Client: The target is a winged helix-turn-helix transcriptional regulator from the DPANN group, and the binder is a nanobody, with each chain numbered sequentially from its first residue.
Target: MIPKESAIENQALFERIRLISNPKRFKIIELTQENQLSITELSSKLKLAYNKCADYVKMLEQLRLIQKNKMGKEVRIRSKVKLSKNKIELG
Starting nanobody: QVQLVESGGGLVQAGGSLRLSCAASGSDVSKNAMGWYRQAPGKQRELVAAIIPSGYTAYADSVKGRFTLSRDNAKNTVYLQMNSLKPEDTAVYYCNVATNTNYWGQGTQVTVSS

The two are predicted to dock like this:
Amino acid sequence: MIPKESAIENQALFERIRLISNPKRFKIIELTQENQLSITELSSKLKLAYNKCADYVKMLEQLRLIQKNKMGKEVRIRSKVKLSKNKIELG
Amino acid sequence: QVQLVESGGGLVQAGGSLRLSCAASGSDVSKNAMGWYRQAPGKQRELVAAIIPSGYTAYADSVKGRFTLSRDNAKNTVYLQMNSLKPEDTAVYYCNVATNTNYWGQGTQVTVSS
Repeated sequence: MIPKESAIENQALFERIRLISNPKRFKIIELTQENQLSITELSSKLKLAYNKCADYVKMLEQLRLIQKNKMGKEVRIRSKVKLSKNKIELG
Repeated sequence: QVQLVESGGGLVQAGGSLRLSCAASGSDVSKNAMGWYRQAPGKQRELVAAIIPSGYTAYADSVKGRFTLSRDNAKNTVYLQMNSLKPEDTAVYYCNVATNTNYWGQGTQVTVSS
């Protein structure tokens, strides 16, 4: 009924699905469901260089799949999407 | 080259069921996001269901509980089981695989009559 808003949502959902198809980018979402983690912690857990992990975090934030919270001197990452029983709530 | 062949569409009465199939070649269904989108006349193409390599699935709210997406890695095929069909589900259904670019099938028509 409202094509303009629906078209924007469909593009955003499509891009989100493409982005999380990368296993390490999806792992960031899994790891931050219950805990806020720094980029240093994520890079260690994913066995990625810090800059590569930071790039993935930037991509995920741009599509609103995670959020950054400044906590003291560090930025910590938390997922903005819910995972339950092999399902993702994307829209 | 990636090719997607949809099948299983047709005419069905409201309350009925259909099972769509999408056979992929040139791409591994277990390693890429795959899904079903639909487009009704005069509307934008919208996500129906998608599965990512981890096995997690996403569904549009309008189909949750009625549609089930599954994947058969041995046949390199994804399926959409559509139950409790409504006239609002009438659309052309497209299979998609998302790699560095998007590949689409030709579409299969689903028509639900009351």
No binding was ever measured here; the structures and the effects of the changes alike are computed by a structure prediction model.

Client: The first variant is Y59S/N102D. Y59 is in CDR2 and lies against the target's K87; N102 is in CDR3, against the target's F14. What happens?

Consultant: This variant is predicted to bind more tightly, so S59 and D102 both enter the working design. S59 gives up the contact with K87 and finds no steady replacement. D102 leaves F14 and forms a salt bridge with the target's R18, a natural match of opposite charges. Nearby, the binder's L47 moves from the target's I17 to L13 and F14, and its backbone now hydrogen-bonds to N10, while R45 loses its own backbone bond to N10. The new salt bridge is a plausible source of the gain, but the two changes were never separated.

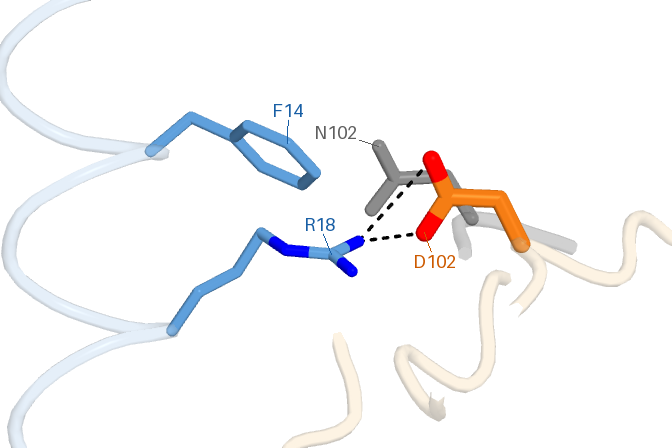
N102D in close-up, with the old side chain in gray, the new one in orange and the target's F14 and R18 in blue. Dashes in these pictures mark polar contacts in a single prediction; a bond that most other predictions lack is treated as absent in the text.

Client: Next is S54F/Y56G, both in CDR2. S54 touches the target's F26. Y56 lies across F26, L83, N86, K87 and I88, and its side chain hydrogen-bonds to the backbone of K85. What does the calculation say?

Consultant: It strongly disfavors the variant, and the working design stays as it was. The model finds no placement it trusts, so the new residues' contacts can't be read. What is given up is clearer: glycine has no side chain, so it can't replace the broad contact made by Y56's ring. That probably hurts, though S54F may contribute too.

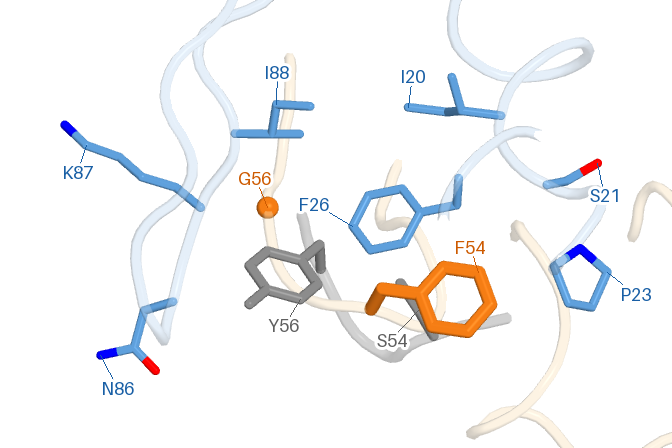
Y56G and S54F, shown with the target's I20, S21, P23, F26, N86, K87 and I88.

Client: What about S54D/G55I? S54 still sits against F26, and its neighbor G55 only grazes the target's N86.

Consultant: The pair is predicted to be highly deleterious, and neither change is kept. Again the complex isn't placed with confidence. Aspartate would bring a negative charge beside the greasy ring of F26, a poor match in principle, and isoleucine puts a bulky side chain where glycine had none. Either could be the problem.

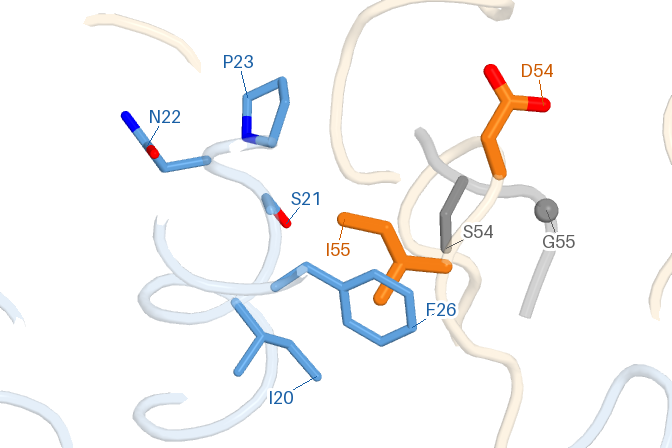
G55I and S54D, with the variant laid onto the earlier design's pose and the target's I20, S21, N22, P23 and F26 drawn.

Client: Now I52S/N100D. I52, in CDR2, is buried against the target's I17, I20 and F26. N100, in CDR3, has no steady contact.

Consultant: Predicted binding weakens sharply, and the working design is unchanged. No reliable pose comes back. Serine is small and polar, so it likely can't fill the place of isoleucine among three hydrophobic target residues. N100 had no contact to lose, but the effect of its new charge can't be ruled out.

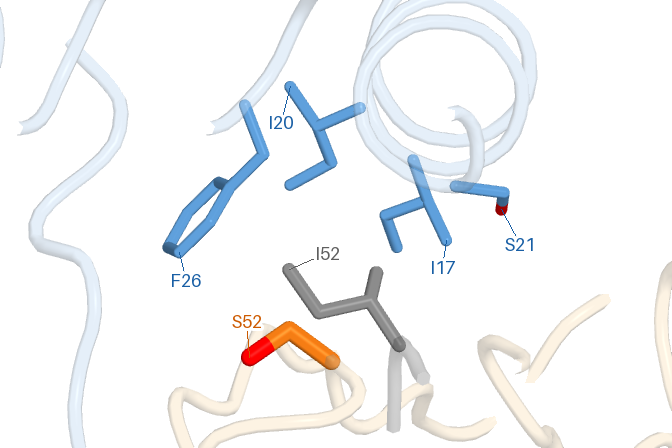
I52S, with the target's I17, I20, S21 and F26.

Client: Then A33S/P53I. A33, in CDR1, lightly touches I17 and S21 of the target; P53, in CDR2, rests on S21. How does it fare?

Consultant: It is disfavored by the calculation, though less severely than the variants just before it, and it isn't adopted. On paper the new contacts look good: S33 hydrogen-bonds to S21, and I53 touches both S21 and P23. L47 trades F14 for I17, and the binder's D61 no longer sits near the like-charged E9 of the target. The contacts don't explain the loss.

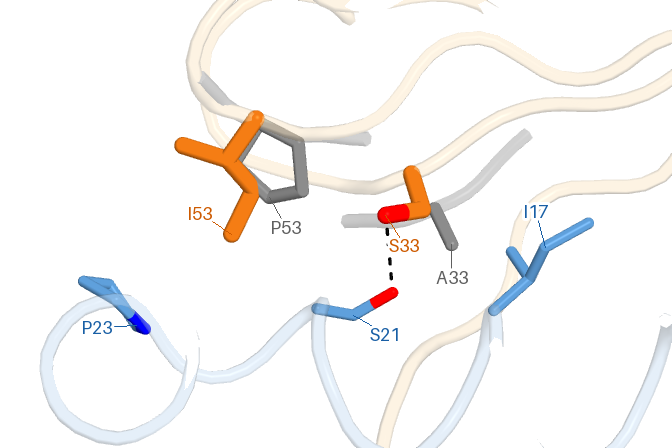
P53I and A33S, beside the target's I17, S21 and P23.

Client: Consider A50L/P53L, two leucines in CDR2. A50 lies against the target's I17, and P53 against S21.

Consultant: The variant is predicted to bind much more weakly, so A50 and P53 stay. The model can't place it with confidence. Leucine is greasy enough for I17, but it is much larger than alanine, and crowding at position 50 is a reasonable suspicion. The leucine at 53 is equally untested on its own.

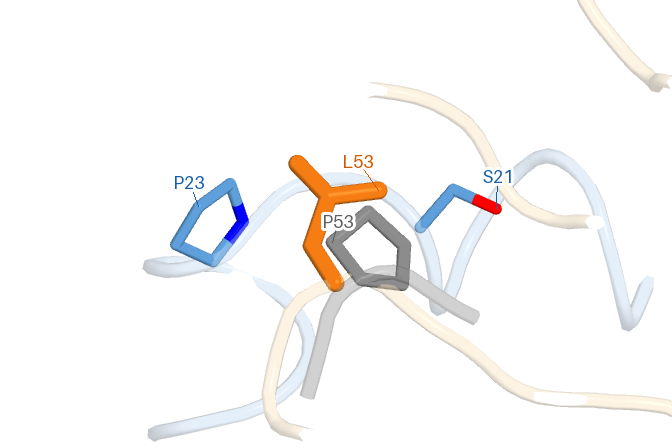
P53L, with the target's S21 and P23.

Client: The next variant is A33H/T57D. A33 has its light contact with I17 and S21. T57, in CDR2, pairs backbone to backbone with the target's N86 and I88, and its side chain also hydrogen-bonds to the backbone of N86.

Consultant: This one is strongly disfavored, and both original residues remain. No trustworthy pose emerges. Aspartate lacks threonine's hydroxyl and adds a negative charge, so it may disturb a well-anchored stretch of CDR2. Histidine at 33 is also much bulkier than alanine, and the pair doesn't show which change matters more.

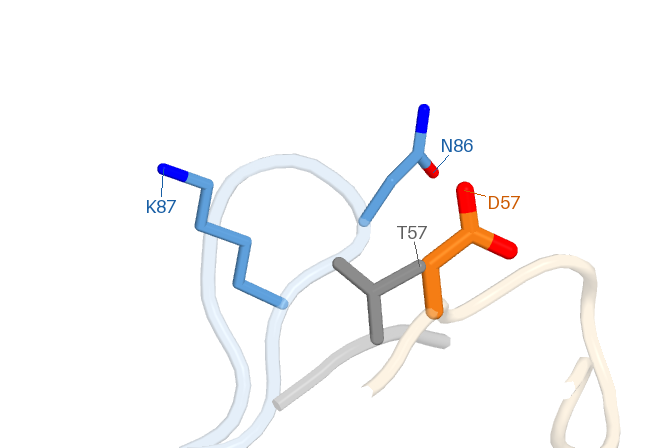
T57D, near the target's N86 and K87.

Client: What of I52F/Y56T? I52 sits among I17, I20 and F26, and Y56 still covers F26, L83, N86, K87 and I88 while bonding to the backbone of K85.

Consultant: It is predicted to be highly deleterious, and the working design stands. The model doesn't settle on a pose. Threonine has no ring, so much of Y56's contact surface would probably go. Phenylalanine keeps position 52 hydrophobic but is larger than isoleucine, which may not suit the space there.

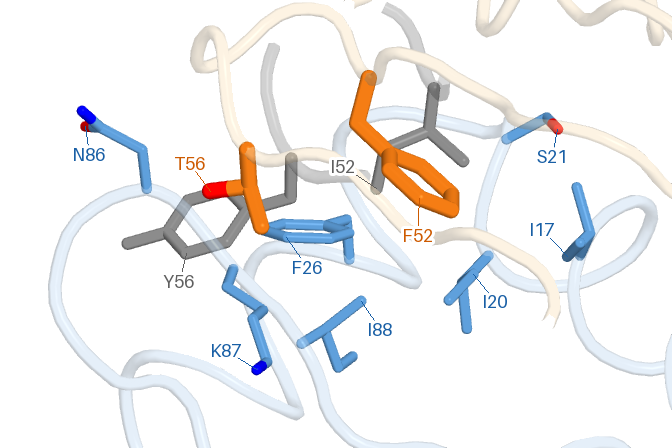
Y56T and I52F, with the target's I17, I20, S21, F26, N86, K87 and I88.

Client: I52M/D102M changes the same CDR2 isoleucine, plus the CDR3 aspartate that forms the salt bridge with R18. What is the effect?

Consultant: A large predicted loss of binding, so neither methionine is kept. This time the pose can be read. M52 still reaches I17 and I20 but no longer F26, and M102 merely brushes R18, without the salt bridge. L47 swaps F14 for I17 and loses its backbone bond to N10, while A58 loses L90. The one addition is a backbone hydrogen bond from N100 to R18. Losing F26 at position 52 may be part of the cost.

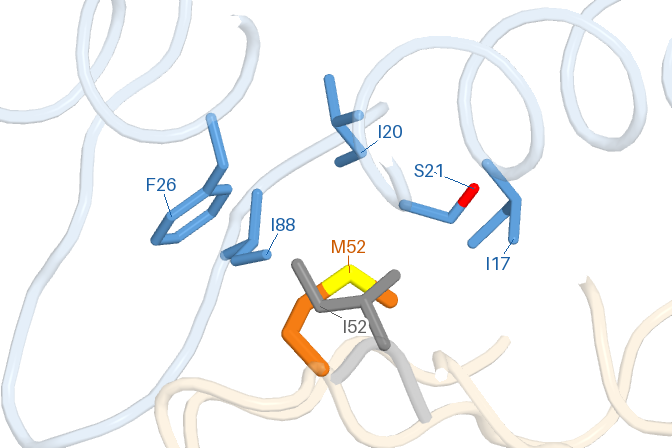
I52M, with the target's I17, I20, S21, F26 and I88.

Client: Try Y56F/T101L. Y56 has its wide contact and its bond to the backbone of K85; T101, in CDR3, touches nothing steadily.

Consultant: The calculation favors it, and F56 and L101 join the working design. F56 has no hydroxyl, so the bond to K85's backbone goes, yet the ring still covers F26, L83, N86, K87 and I88 and now touches K85 as well. L101 reaches the target's F14. R45 gains a backbone-to-backbone hydrogen bond with E9, and D61 moves away from that like charge. The salt bridge from D102 to R18 is lost, however. The added hydrophobic contact may outweigh these polar losses, but the two changes share the credit.

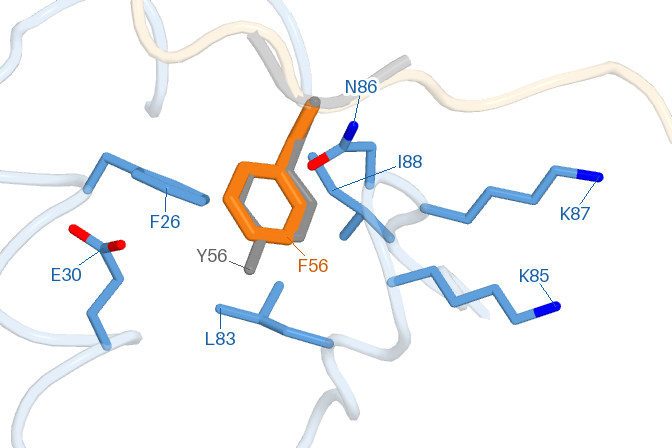
Y56F, with the target's F26, E30, L83, K85, N86, K87 and I88.

Client: On this working design, take I52Q/S54P. I52 now touches I20, F26 and I88, and S54 touches F26.

Consultant: Binding is predicted to weaken greatly, and the pair is dropped. No dependable pose results. Glutamine is polar, a poor partner for two isoleucines and a phenylalanine. Proline at 54 could also stiffen the loop, so the blame can't be divided.

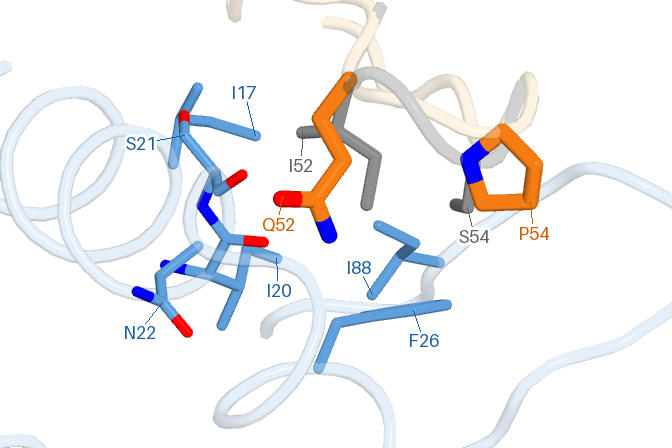
I52Q and S54P, with the variant laid onto the earlier design's pose and the target's I17, I20, S21, N22, F26 and I88 drawn.

Client: L101E/D102N alters two neighbors in CDR3. L101 lies on F14, and D102 now only grazes the target's S6.

Consultant: The variant is strongly disfavored, and L101 and D102 stay. E101 has no steady contact, as a charged side chain is ill suited to F14's ring. N102 just brushes R18. R45 loses its backbone pairing with E9 and L47 loses F14, while E46 picks up a contact with N10. Contact with F14 thus shrinks in two places, which may explain some of the drop.

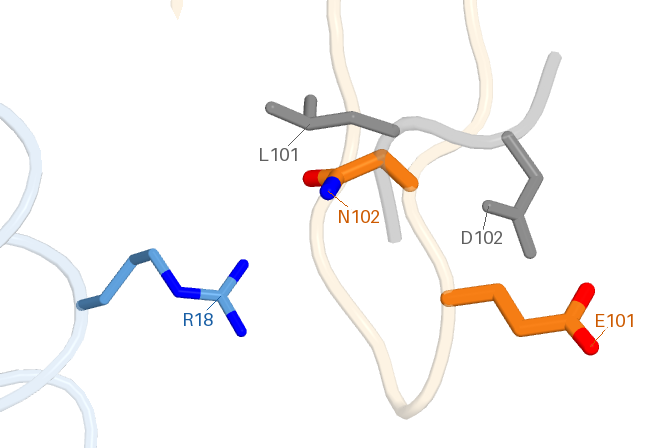
L101E and D102N, with the old binder laid onto the new pose and the target's R18 drawn.

Client: And A50K/I52V? A50 faces I17; I52 faces I20, F26 and I88.

Consultant: It is predicted to be severely deleterious, and it isn't carried forward. The pose isn't resolved with confidence. Lysine puts a long, charged side chain where a small alanine met a hydrophobic residue, which is the likelier trouble. Valine is a milder change, one carbon shorter than isoleucine, but it isn't tested alone.

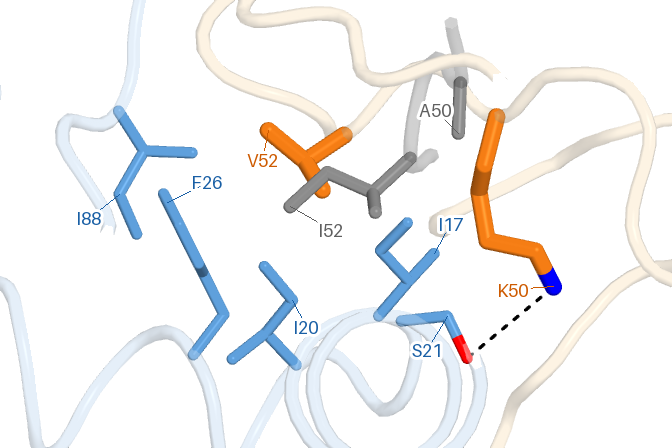
I52V and A50K, with the target's I17, I20, S21, F26 and I88.

Client: A98W/L101E comes next. A98, in CDR3, has slight contact with F14 and R18, and L101 lies on F14.

Consultant: This variant is predicted to be neutral, so the working design keeps A98 and L101. W98 spreads over F14, I17 and R18, while E101 again loses F14. A58 gains I17, I52 loses I20, and R45 loses its backbone pairing with E9. The large aromatic side chain may compensate for the missing leucine. L101E is therefore not always ruinous; its surroundings matter.

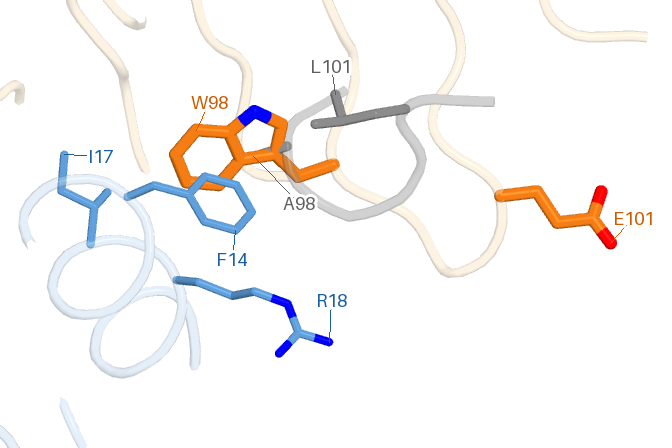
A98W and L101E, with the old binder laid onto the new pose and the target's F14, I17 and R18 drawn.

Client: What does G55Y/L101H do? G55 grazes N86, and L101 still rests on F14.

Consultant: Predicted binding falls steeply, and both changes are rejected. The model gives no pose worth reading. Tyrosine is a very large replacement for glycine, and histidine is more polar than the leucine it replaces. Both are possible causes, and nothing here separates them.

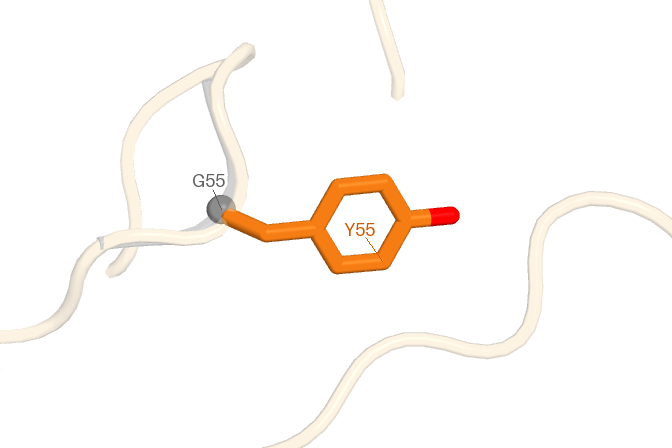
G55Y, with no target residue close enough to be drawn.

Client: Now A33Q/A50M. A33 lightly touches I17 and S21, and A50 lies against I17.

Consultant: It is strongly disfavored, so both alanines remain. Yet the new residues do make contacts: Q33 touches R18 and S21 and hydrogen-bonds to S21, and M50 reaches F14 and I17. A58 gains I17, and D102 regains its salt bridge with R18. Against that, I52 loses I20 and L101 loses F14. Two larger side chains may be pushing their neighbors aside, but the contacts alone don't account for so large a drop.

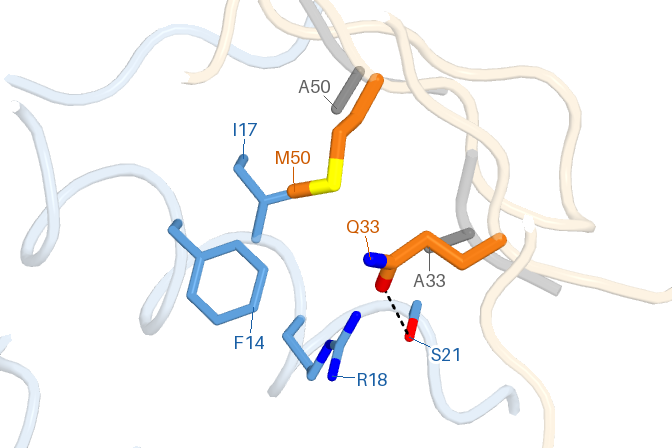
A33Q and A50M, with the target's F14, I17, R18 and S21.

Client: A58I/L101R is another pairing. A58, in CDR2, has slight contact with I17, I88 and L90; L101 contacts F14.

Consultant: It is predicted to bind more weakly, a plain loss rather than a drastic one, and isn't kept. I58 makes firmer contact with I17 and I88, but R101 leaves F14 and just brushes R18, a residue of the same charge. The whole pose shifts. D102 recovers its salt bridge with R18 and L47 gains I17, but L47 loses F14 and its backbone bond to N10, and R45 loses its pairing with E9. With so much moving, neither change can be blamed alone.

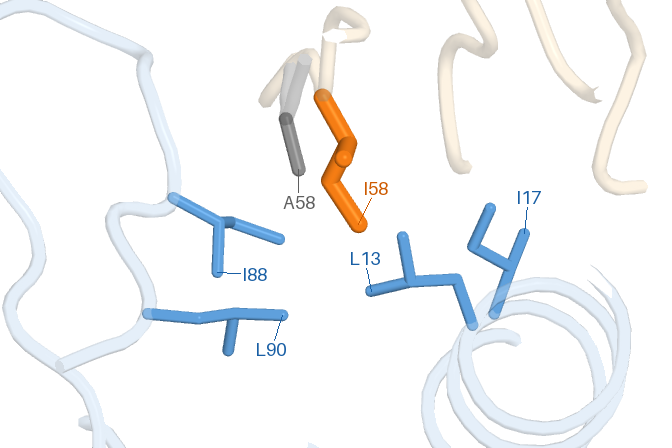
A58I, with the target's L13, I17, I88 and L90.

Client: Next, A33T/T99F. A33 has its light touch on I17 and S21, and T99, in CDR3, grazes R18.

Consultant: The variant is predicted to strengthen binding, and T33 and F99 enter the working design. T33 hydrogen-bonds to S21. F99 now touches F14, I17, R18 and S21, a broad surface for one side chain. A58 gains I17, while I52 loses I20. The aromatic ring's added contact probably helps, but T33 arrives with it and may help too.

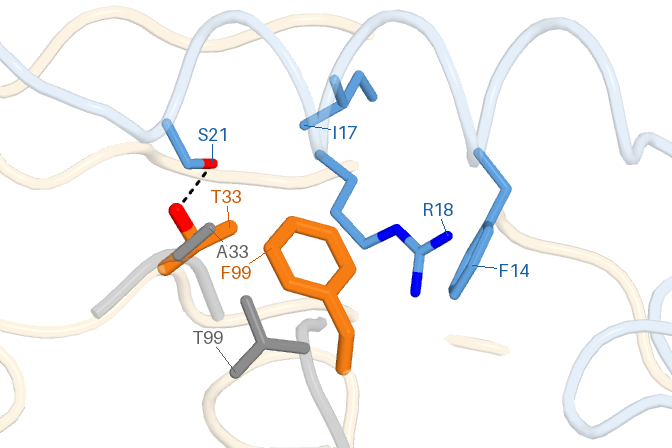
T99F and A33T, with the target's F14, I17, R18 and S21.

Client: Finally, I52N/F99S. I52 now touches S21 and F26, and F99 covers F14, I17, R18 and S21.

Consultant: The calculation strongly disfavors it, and the working design is unchanged. N52 has only slight contact with I20 and F26, and S99 just grazes R18. F56 loses I88, and E46 comes close to the like-charged E9, though L47 gains I17 and A58 gains L90. Two hydrophobic side chains give way to small polar ones, which likely costs contact at both sites.

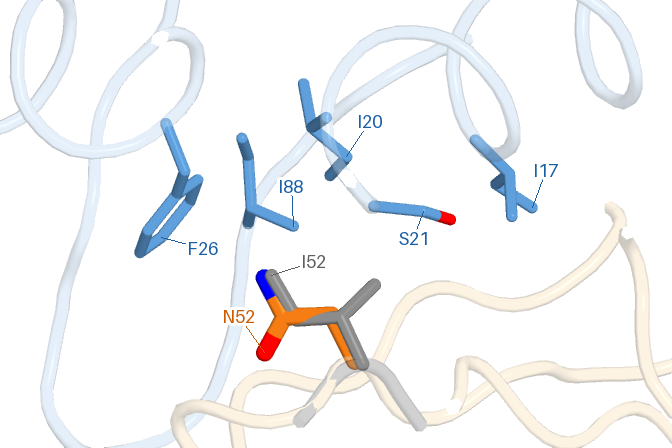
I52N, with the target's I17, I20, S21, F26 and I88.

Client: Which design comes out best overall?

Consultant: The one carrying A33T/Y56F/Y59S/T99F/T101L/N102D, which is predicted to bind far more tightly than the starting nanobody.
Best design: QVQLVESGGGLVQAGGSLRLSCAASGSDVSKNTMGWYRQAPGKQRELVAAIIPSGFTASADSVKGRFTLSRDNAKNTVYLQMNSLKPEDTAVYYCNVAFNLDYWGQGTQVTVSS

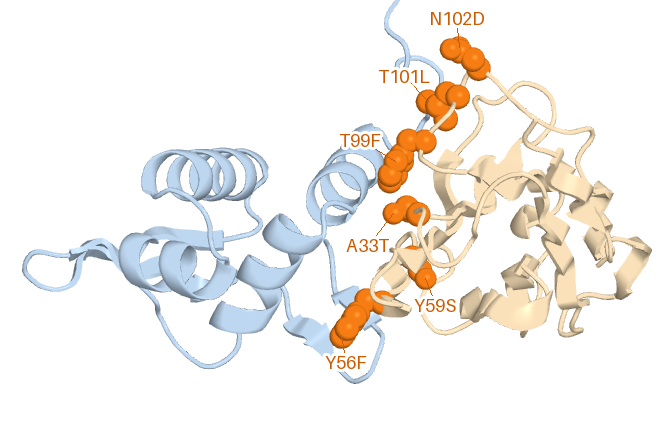
The whole final complex, with the target in pale blue, the binder in pale orange and the side chains that differ from the start as orange spheres.

Client: What, then, does this target want from a binder?

Consultant: The predictions favor a hydrophobic core with hydrogen bonds around it. In CDR2, position 52 is best left as isoleucine, facing S21 and F26 in the final model: serine, phenylalanine, methionine, glutamine, valine and asparagine all appear in strongly disfavored variants, though always with a second change. Position 56 wants a flat aromatic ring across F26 and the 83–88 strand region; phenylalanine serves, while glycine and threonine appear only in losing pairs. Keep 50 small, since leucine, lysine and methionine all came with large losses, and keep G55 and T57, the latter for its bonds to N86 and I88.

In CDR3, the predictions favor phenylalanine at 99, over F14, I17, R18 and S21, and leucine at 101, on I8 and F14. Charge at 101 is risky, although glutamate was tolerated alongside W98. Aspartate at 102 can pair with R18, but that salt bridge is absent from the final model, so it seems helpful rather than essential. In CDR1, a small hydroxyl residue at 33 can bond to S21; threonine sits in the best design, but serine came in a losing pair, so that bond alone is no guarantee.

Above all, avoid polar or oversized replacements in the center of CDR2. Most changes were tested in pairs, so these are leanings of the model, not settled rules for each residue.